The target was an Ig-like domain-containing protein from Osteoglossocephalai.

Target sequence: MTVEWLRPDLTQANRLVHLYEGHKDRNEAQIKSYRGRTGLFKEELQKGNTSLKLSAVQPSDEGDYKCLIQSDGDVWVI

Starting antibody Fv, numbered sequentially along each chain: VH: EVQLQESGTELVKPGASVKISCKASGYTSFIPEAHWVKQRPEQGLEWIGYIDLETGVIKYNEKFKVKATLTADQSSSTAYMQLNSLTSEDSAVYFCKRSPGGFAAPEYWGQGTTLTVSS VL: DIELTQSPSSLSASLGGKVTITCKASQDIGKLLGWYQHKPGKGPRLLIHYASSLRPGIPSRFRGSGSGRDYSFSISNLEGGDIATYYCLQLYEDVTFGGGTKLEIK

Co-folded model of the target and the binder:
């Protein structure tokens, strides 16, 4: 299961808010303003809840968010 | 299942303009991003820019900002690239890539549109 | 702009062998690097994303690694179908391809 949260409203190539892949967070390339402020509810992933946890909210966090979910080769967009 | 339909081979004269297309069919609502890539013989791949058909966001490689104009028709899931003031340096294969965005998501590539600029 | 220096520009190897291609970025790109295979008459094919993550359906004999500015890509147990040009691509600030590596199998 791969979960990817994005900011598609940004005009930059790197729009990564949070990446969960291979049973771990892979946020080395996360947009710098989000570093240390994002997470998923790991127990809820097994139940299909991919909600993004965002702490220390900043005005720049306002925008359009997109969640891409991949499981068994299929992709879902929330 | 997603399928891409690109413009066929184009033969055009120097100084003209050309508009090439990339239409997605199938379940297209999840692949709003269209990227364009240029390949000249022996020069590898160059990214031209992208357009998001859903948000209207456009970003160009500065090298191509004057040469290329990206547009789209969301209702037909078709991306367009117009190339202006054509010269022999614009002769290339141009690829379209469609994706949801992101780095882990699937991407769908066209077979390429061959453009030949000759007198 | 971020530059990607890909090495070597070409190489030749034997069936069943192993090759390694490197890609060096002009700055830290946070593993936002993919590896593409490109064959004539076809669109590019993404093999590896996020520096080391295999795409669905790509054999594990393809491998990527690296971080910061320094990345490498290898193909083990080479097959005739691996004849192609390989490119690294970064998506950190803008989008840049490496110069490519033409692989021949003798």
């Amino acid at each position: 299961m791969t979960v990817e949260w994005l900011r598609p409203d940004l005009t930059q190539a790197n729009r990564l808010v949070h990446l969960y892949e291979g049973h771990k967070d892979r946020n080395e390339a996360q947009i710098k303003s989000y570093r240390g402020r994002t997470g998923l509810f790991k127990e809820e992933l097994q139940k299909g809840n991919t909600s993004l946890k965002l702490s220390a909210v900043q005005p720049s966090d306002e925008g359009d968010y997109k969640c891409l979910i991949q499981s068994d080769g299929d992709v879902w967009v929330i | 299942e997603v399928q891409l339909q690109e413009s066929g081979t184009e033969l055009v004269k120097p100084g003209a303009s050309v508009k090439i297309s990339c239409k997605a069919s199938g379940y297209t609502s999840f692949i709003p991003e269209a990227h364009w890539v240029k390949q000249r013989p022996e020069q590898g791949l160059e990214w031209i820019g992208y357009i998001d058909l859903e948000t209207g966001v456009i970003k160009y490689n500065e090298k191509f900002k004057v040469k290329a104009t990206l547009t789209a028709d969301q209702s037909s899931s078709t991306a367009y690239m117009q190339l202006n003031s054509l010269t022999s340096e614009d002769s290339a294969v141009y690829f379209c890539k469609r994706s949801p965005g992101g780095f882990a998501a699937p991407e769908y590539w066209g077979q390429g549109t061959t453009l030949t600029v000759s007198s | 702009d971020i530059e990607l220096t890909q090495s070597p520009s070409s190489l030749s190897a034997s069936l069943g062998g192993k090759v390694t291609i490197t890609c060096k970025a002009s700055q830290d790109i946070g593993k936002l690097l993919g590896w593409y295979q490109h064959k004539p008459g076809k669109g590019p094919r993404l093999l590896i994303h996020y520096a080391s993550s295999l795409r669905p359906g790509i054999p594990s004999r393809f491998r990527g690694s690296g971080s910061g500015r320094d990345y490498s890509f290898s193909i083990s147990n080479l097959e005739g179908g691996d004849i192609a040009t390989y490119y690294c691509l970064q998506l950190y600030e803008d989008v840049t391809f490496g110069g490519g590596t033409k692989l021949e199998i003798k």

All structures and binding outcomes described here were computed predictions, not measurements.

## Candidate 1: heavy F30N

Heavy F30N replaced a CDR-H1 phenylalanine that grazed target Val77. Predicted affinity was essentially unchanged, and the starting design remained the incumbent. Asn30 hydrogen-bonded to the backbone of target Val75, but losses elsewhere, including the salt bridge from light Lys31 to target Glu28, may have offset the gain.

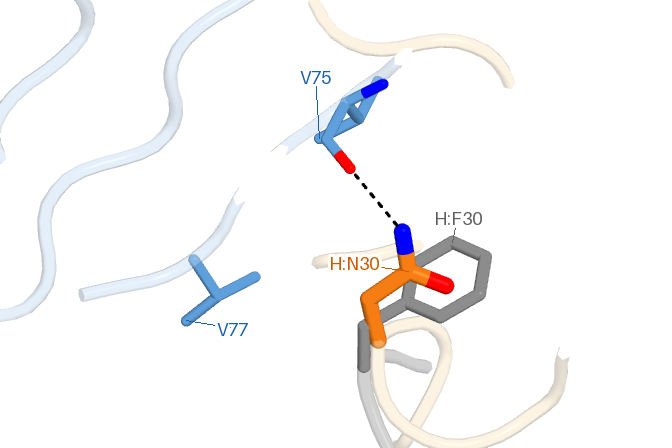
Heavy F30N is shown near target Val75 and Val77, with the old side chain gray, the new one orange and the target residues blue. These views use one predicted model apiece and draw its polar contacts as dashes; some don't hold up in repeat predictions, and the text doesn't count them.

## Candidate 2: heavy V57F, light H49E

Heavy V57F enlarged a CDR-H2 valine resting against target Thr11, while light H49E replaced a framework histidine hydrogen-bonded to target Glu21. The pair ranked lower than the incumbent. No reliable pose emerged, although repulsion between the two glutamates or crowding by the phenyl ring could have been responsible.

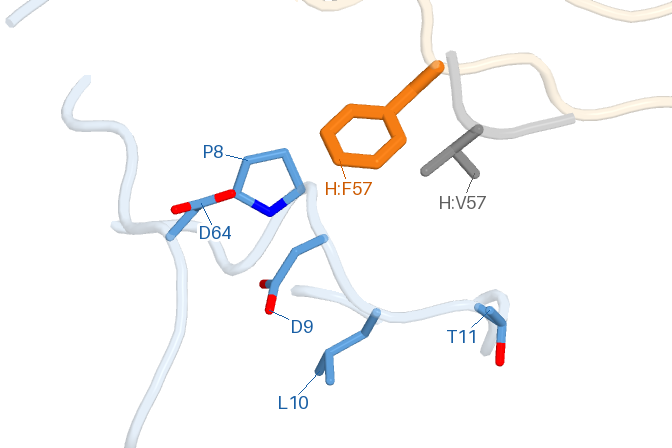
Heavy V57F is shown with target Pro8, Asp9, Leu10 and Thr11.

## Candidate 3: heavy P100R

Heavy P100R replaced a CDR-H3 proline that lay against target Leu68 and made a backbone hydrogen bond to target Lys66. Computed binding went down sharply, and the complex could not be modelled with confidence. A long, positive side chain probably suited neither the leucine nor the like-charged lysine.

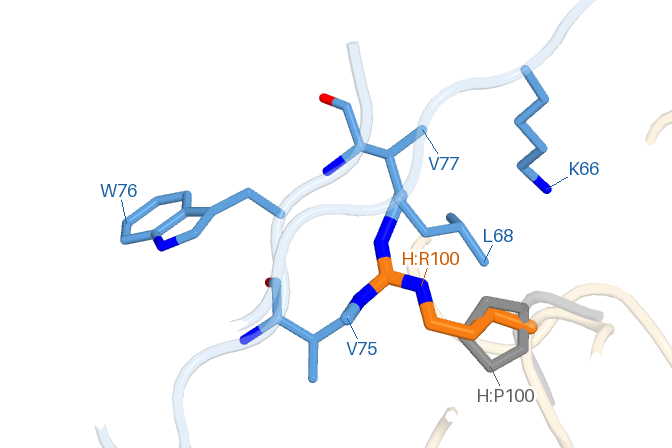
Heavy P100R is shown with target Lys66, Leu68 and Val75 to Val77.

## Candidate 4: heavy V57I and P100L

Heavy V57I lengthened the side chain on target Thr11, and heavy P100L replaced the proline at target Lys66 and Leu68. Predicted affinity fell. Both new residues made only glancing contacts, and the hydrogen bond to Lys66 disappeared. Proline's rigid ring may have positioned the loop for that bond, although neither replacement was tested alone.

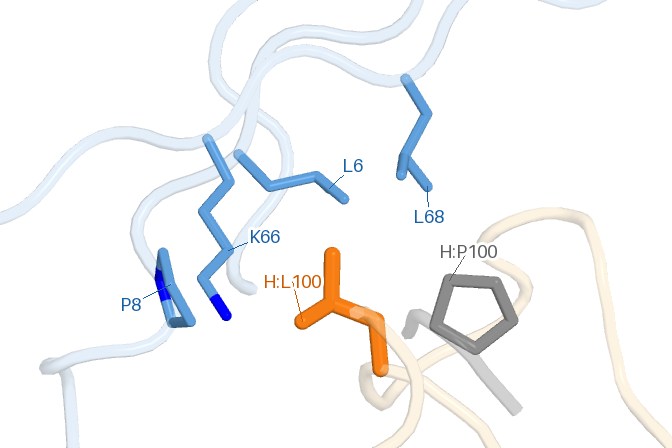
Heavy P100L is shown with target Leu6, Pro8, Lys66 and Leu68.

## Candidate 5: heavy A104G and A105G

Heavy A104G and A105G removed two methyl groups from CDR-H3. The Ala104 backbone had bonded to target Glu4 and Gln70, while Ala105 had brushed those residues and target Leu68. This candidate was inferior by the score. Gly104 kept only the Glu4 bond, and heavy Phe103 and light His49 lost their bonds to target Glu4 and Glu21, respectively. Consecutive glycines may have made the loop too flexible.

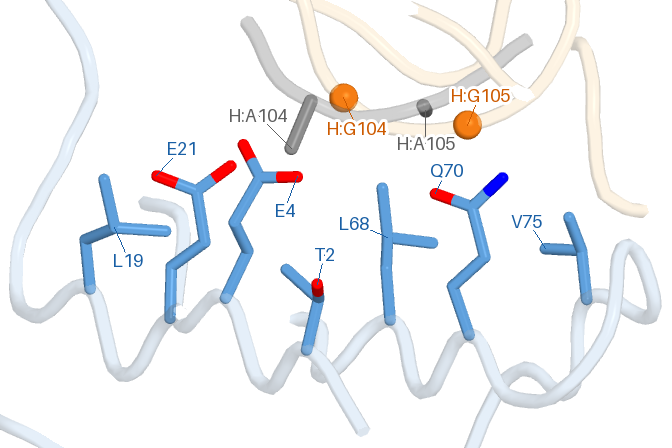
Heavy A104G and A105G are shown with target Glu4, Glu21, Leu68 and Gln70.

## Candidate 6: heavy G101S, light Y50E

Heavy G101S added a side chain where glycine skimmed target Leu6 and Leu68. Light Y50E replaced a CDR-L2 tyrosine that lay against target Leu19, Arg26 and Ala29 and hydrogen-bonded to Glu28 and the Arg26 backbone. Predicted affinity was far lower, and no dependable pose was obtained. Exchanging an aromatic ring for a negative charge near target Glu28 was a plausible cause, though the serine may have contributed.

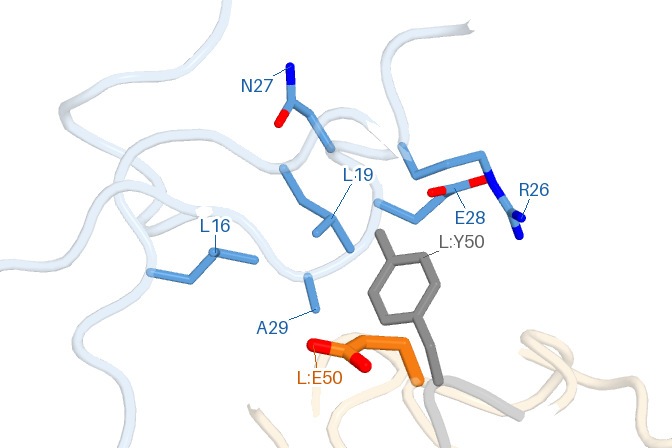
Light Y50E is shown with target Leu19, Arg26, Glu28 and Ala29.

## Candidate 7: light S52N and L91M

Light S52N replaced a CDR-L2 serine hydrogen-bonded to target Arg26, and light L91M replaced a CDR-L3 leucine whose backbone bonded to that of target Asn14. Predicted affinity rose, and the candidate became the incumbent. Asn52 retained the Arg26 bond, whereas Met91 lost its backbone bond and only grazed target Ala13 and Asn14. These contacts did not explain the gain.

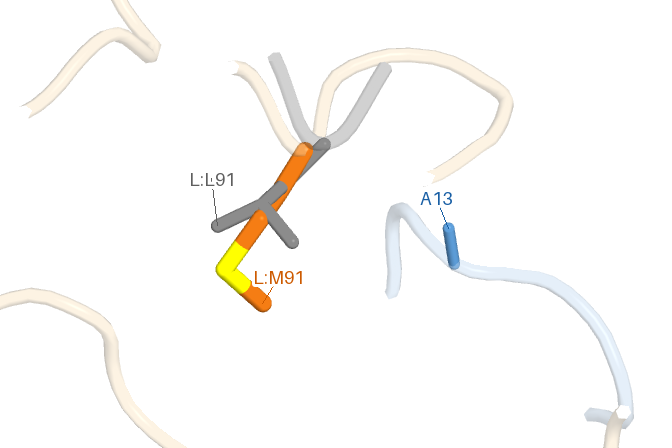
Light L91M is shown beside target Ala13.

## Candidate 8: heavy P32D

Heavy P32D replaced a CDR-H1 proline in faint contact with target Lys66. The candidate ranked lower, even though Asp32 formed a salt bridge with that lysine. Losing proline's backbone restraint, or stripping water from the charges, may have cost more than the bridge returned.

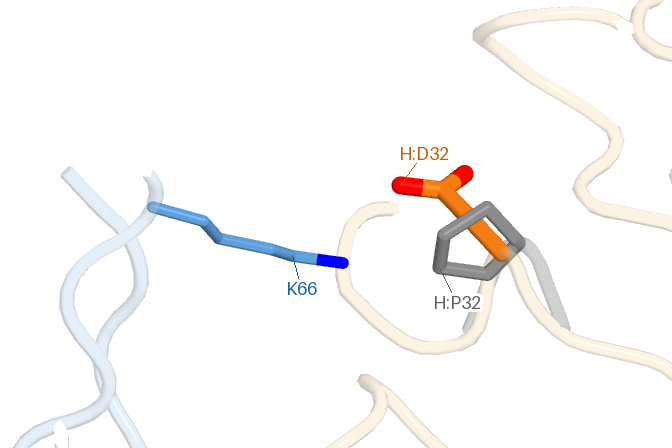
Heavy P32D is shown beside target Lys66.

## Candidate 9: heavy G102R, light S53T and Y92F

Heavy G102R replaced a glycine that skimmed target Glu4, Leu6 and Leu68. Light S53T altered a serine bonded to target Glu21 and Arg26, and light Y92F altered a tyrosine brushing target Ala13, Asn14 and Lys32. Computed binding went down steeply. Without a trustworthy pose the cause was uncertain, but arginine may have been too bulky for this part of CDR-H3.

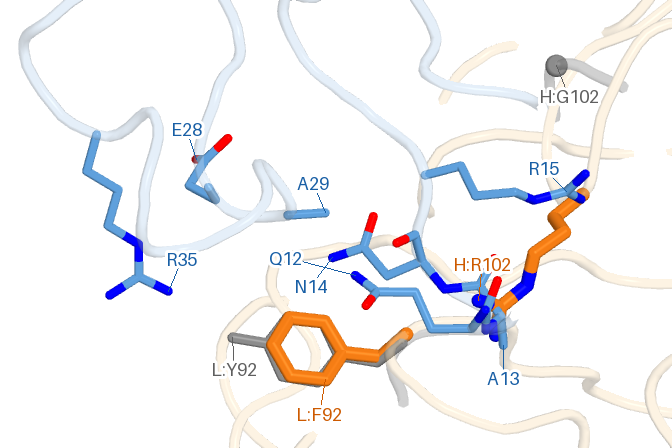
Heavy G102R and light Y92F are overlaid on the incumbent's pose, with target Gln12 to Arg15, Glu28, Ala29 and Arg35.

## Candidate 10: heavy F30L, light N52H and D94M

Heavy F30L replaced the ring now resting on target Val77, light N52H the asparagine bonded to target Arg26, and light D94M an aspartate grazing target Ala13. Predicted affinity was lower. Each new residue preserved its predecessor's contact, but light Lys31 lost its salt bridge to target Glu28 and light Ser53 its bond to Arg26. The penalty may therefore have been indirect.

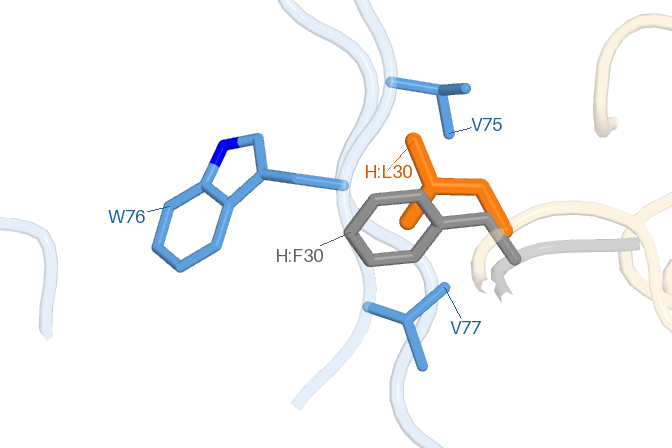
Heavy F30L is shown with target Val75, Trp76 and Val77.

## Candidate 11: light Y92S

Light Y92S shortened the CDR-L3 residue that loosely met target Ala13, Asn14 and Lys32. The candidate ranked about level with the incumbent and was not kept. Ser92 formed a backbone-to-backbone hydrogen bond with target Asn14, which perhaps just compensated for the missing ring.

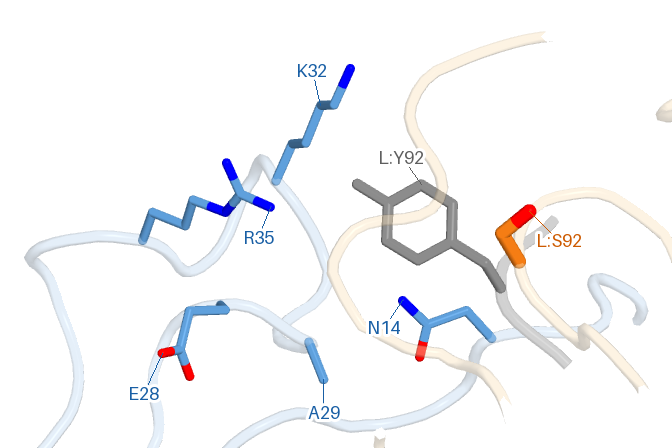
Light Y92S is shown with target Asn14, Glu28, Ala29, Lys32 and Arg35.

## Candidate 12: light G30S

Light G30S replaced a CDR-L1 glycine at the edge of target Glu28 and Ala29. Computed binding went up, and the replacement was carried forward. Ser30 touched the same residues just as faintly, so the contacts offered no explanation; a less flexible backbone was one possibility.

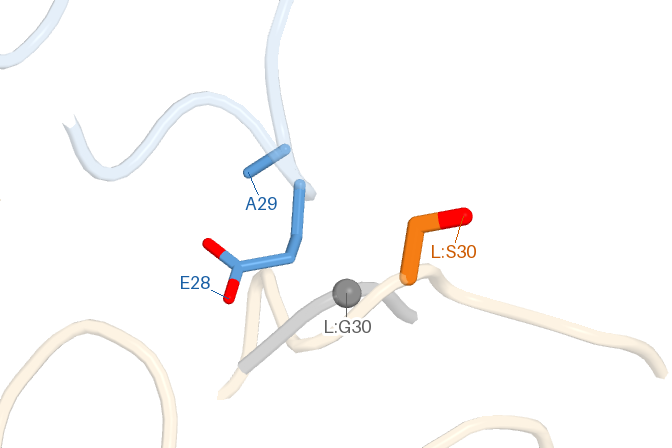
Light G30S is shown beside target Glu28 and Ala29.

## Candidate 13: heavy F103L, light Y50K

Heavy F103L changed a residue whose backbone bonded to target Glu4. Light Y50K replaced the tyrosine that now covered target Leu16, Leu19 and Ala29 and bonded to Glu4 and Arg26. The pair ranked far lower. Leu103 kept its backbone bond, while Lys50 gained a salt bridge with target Glu21 but retained only Leu19 among the tyrosine's partners. Together with candidate 6, this suggested that neither charge could substitute for the ring, although both tests included a second replacement.

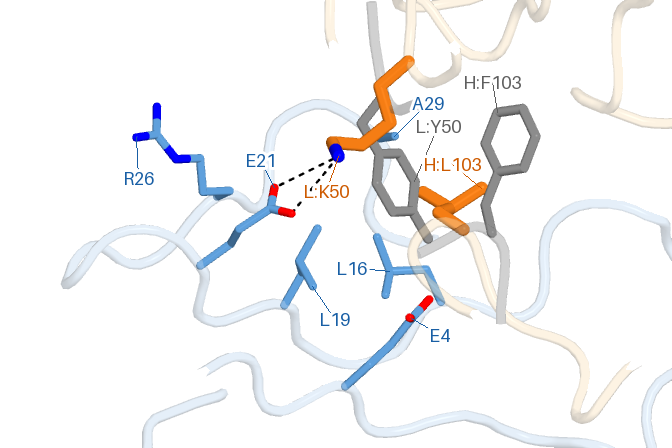
Light Y50K and heavy F103L are shown with target Glu4, Leu16, Leu19, Glu21, Arg26 and Ala29.

## Candidate 14: heavy A104K, light S30T

Heavy A104K replaced the alanine whose backbone bonded to target Glu4 and Gln70, and light S30T added a methyl group near target Glu28 and Ala29. Predicted affinity fell sharply. Lys104 kept both bonds, reached target Thr2 and Leu19, and formed a salt bridge with Glu21, while Thr30 remained peripheral. Light CDR-L3 gained backbone bonds, but light Lys31 lost its hold on target Glu28 and heavy Lys59 its packing against target Ala13. Accommodating the long lysine may have shifted the wider interface.

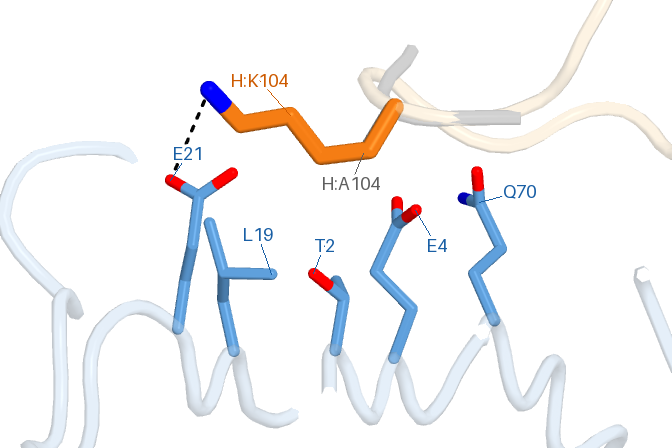
Heavy A104K is shown with target Thr2, Glu4, Leu19, Glu21 and Gln70.

## Candidate 15: light Y92S

Light Y92S was repeated in the incumbent carrying light Ser30, where Tyr92 hydrogen-bonded to target Lys32. Computed binding was about the same, and the incumbent stood. Ser92 again bonded to the backbone of target Asn14, apparently an even trade for the Lys32 bond and for lost packing between heavy Lys59 and target Ala13.

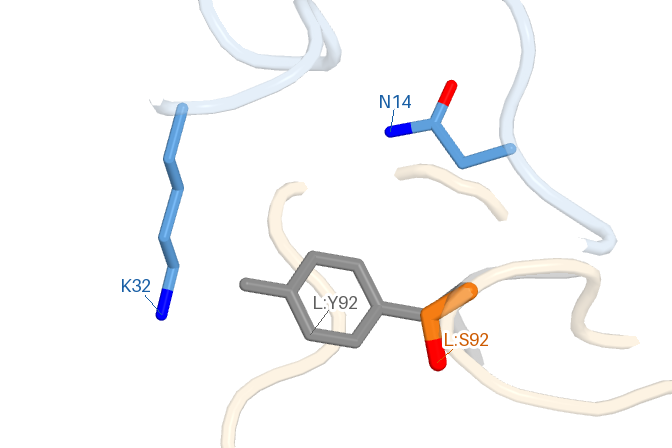
Light Y92S is shown with target Asn14 and Lys32.

## Candidate 16: heavy A105G, light R55Q and Y92S

Heavy A105G trimmed the alanine grazing target Glu4, Leu68 and Gln70. Light R55Q neutralized a CDR-L2 arginine with no persistent target contact, and light Y92S removed the tyrosine bonded to target Lys32. The combination was superior by the score and became the incumbent. Gly105 brushed Glu4 and Gln70, Gln55 made no lasting contact, and Ser92 bonded to the backbone of target Asn14. Light Tyr50 also gained packing against Glu4. Because Y92S alone had been neutral, the gain probably required at least one of the other replacements.

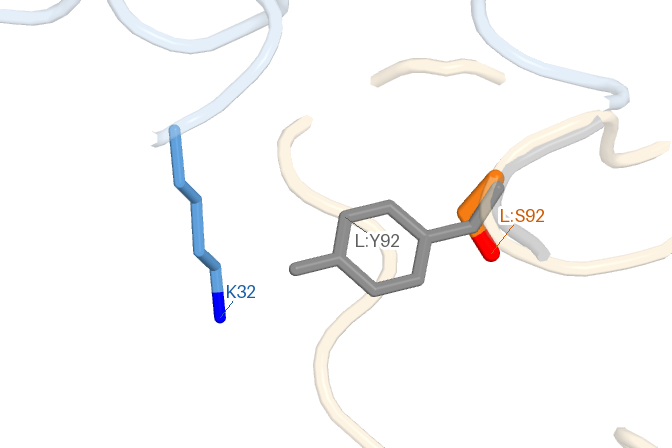
Light Y92S is shown beside target Lys32.

## Final design and target preferences

Candidate 16 was the best design overall, with far higher predicted affinity than the start and a confidently modelled interface. It carried heavy A105G and light G30S, S52N, R55Q, L91M and Y92S.

Final sequence: VH: EVQLQESGTELVKPGASVKISCKASGYTSFIPEAHWVKQRPEQGLEWIGYIDLETGVIKYNEKFKVKATLTADQSSSTAYMQLNSLTSEDSAVYFCKRSPGGFAGPEYWGQGTTLTVSS VL: DIELTQSPSSLSASLGGKVTITCKASQDISKLLGWYQHKPGKGPRLLIHYANSLQPGIPSRFRGSGSGRDYSFSISNLEGGDIATYYCLQMSEDVTFGGGTKLEIK

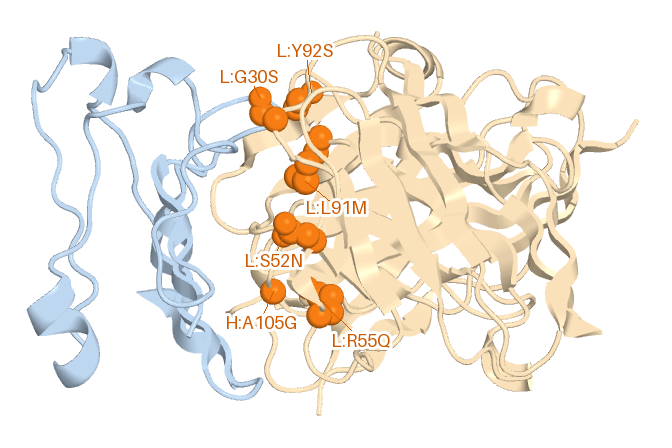
The final complex is shown with the target pale blue, the binder pale orange and the side chains that differ from the start as orange spheres.

The predictions favored a heavy CDR-H3 with proline at 100 against target Lys66 and Leu68, and backbone bonds from Phe103 and Ala104 to target Glu4 and Gln70. In the light chain, they favored tyrosine at 50 over target Leu16, Leu19 and Ala29, flanked by polar His49, Asn52 and Ser53 bonding to target Glu21 and Arg26. Salt bridges from heavy Glu33 to target Arg15 and from light Lys31 to target Glu28 also supported the modelled interface, as did heavy Tyr50 on Arg15, though these positions were never varied.

The predictions disfavored the replacements tried for heavy Pro32 and Pro100. They also disfavored candidates that enlarged heavy Gly101 or Gly102, resized heavy Ala104, or placed a charge at light 49 or 50, although those changes were tested only in combinations. Every candidate in which a new side chain formed a salt bridge ranked lower, whereas the predicted gains came from uncharged replacements around the existing core contacts.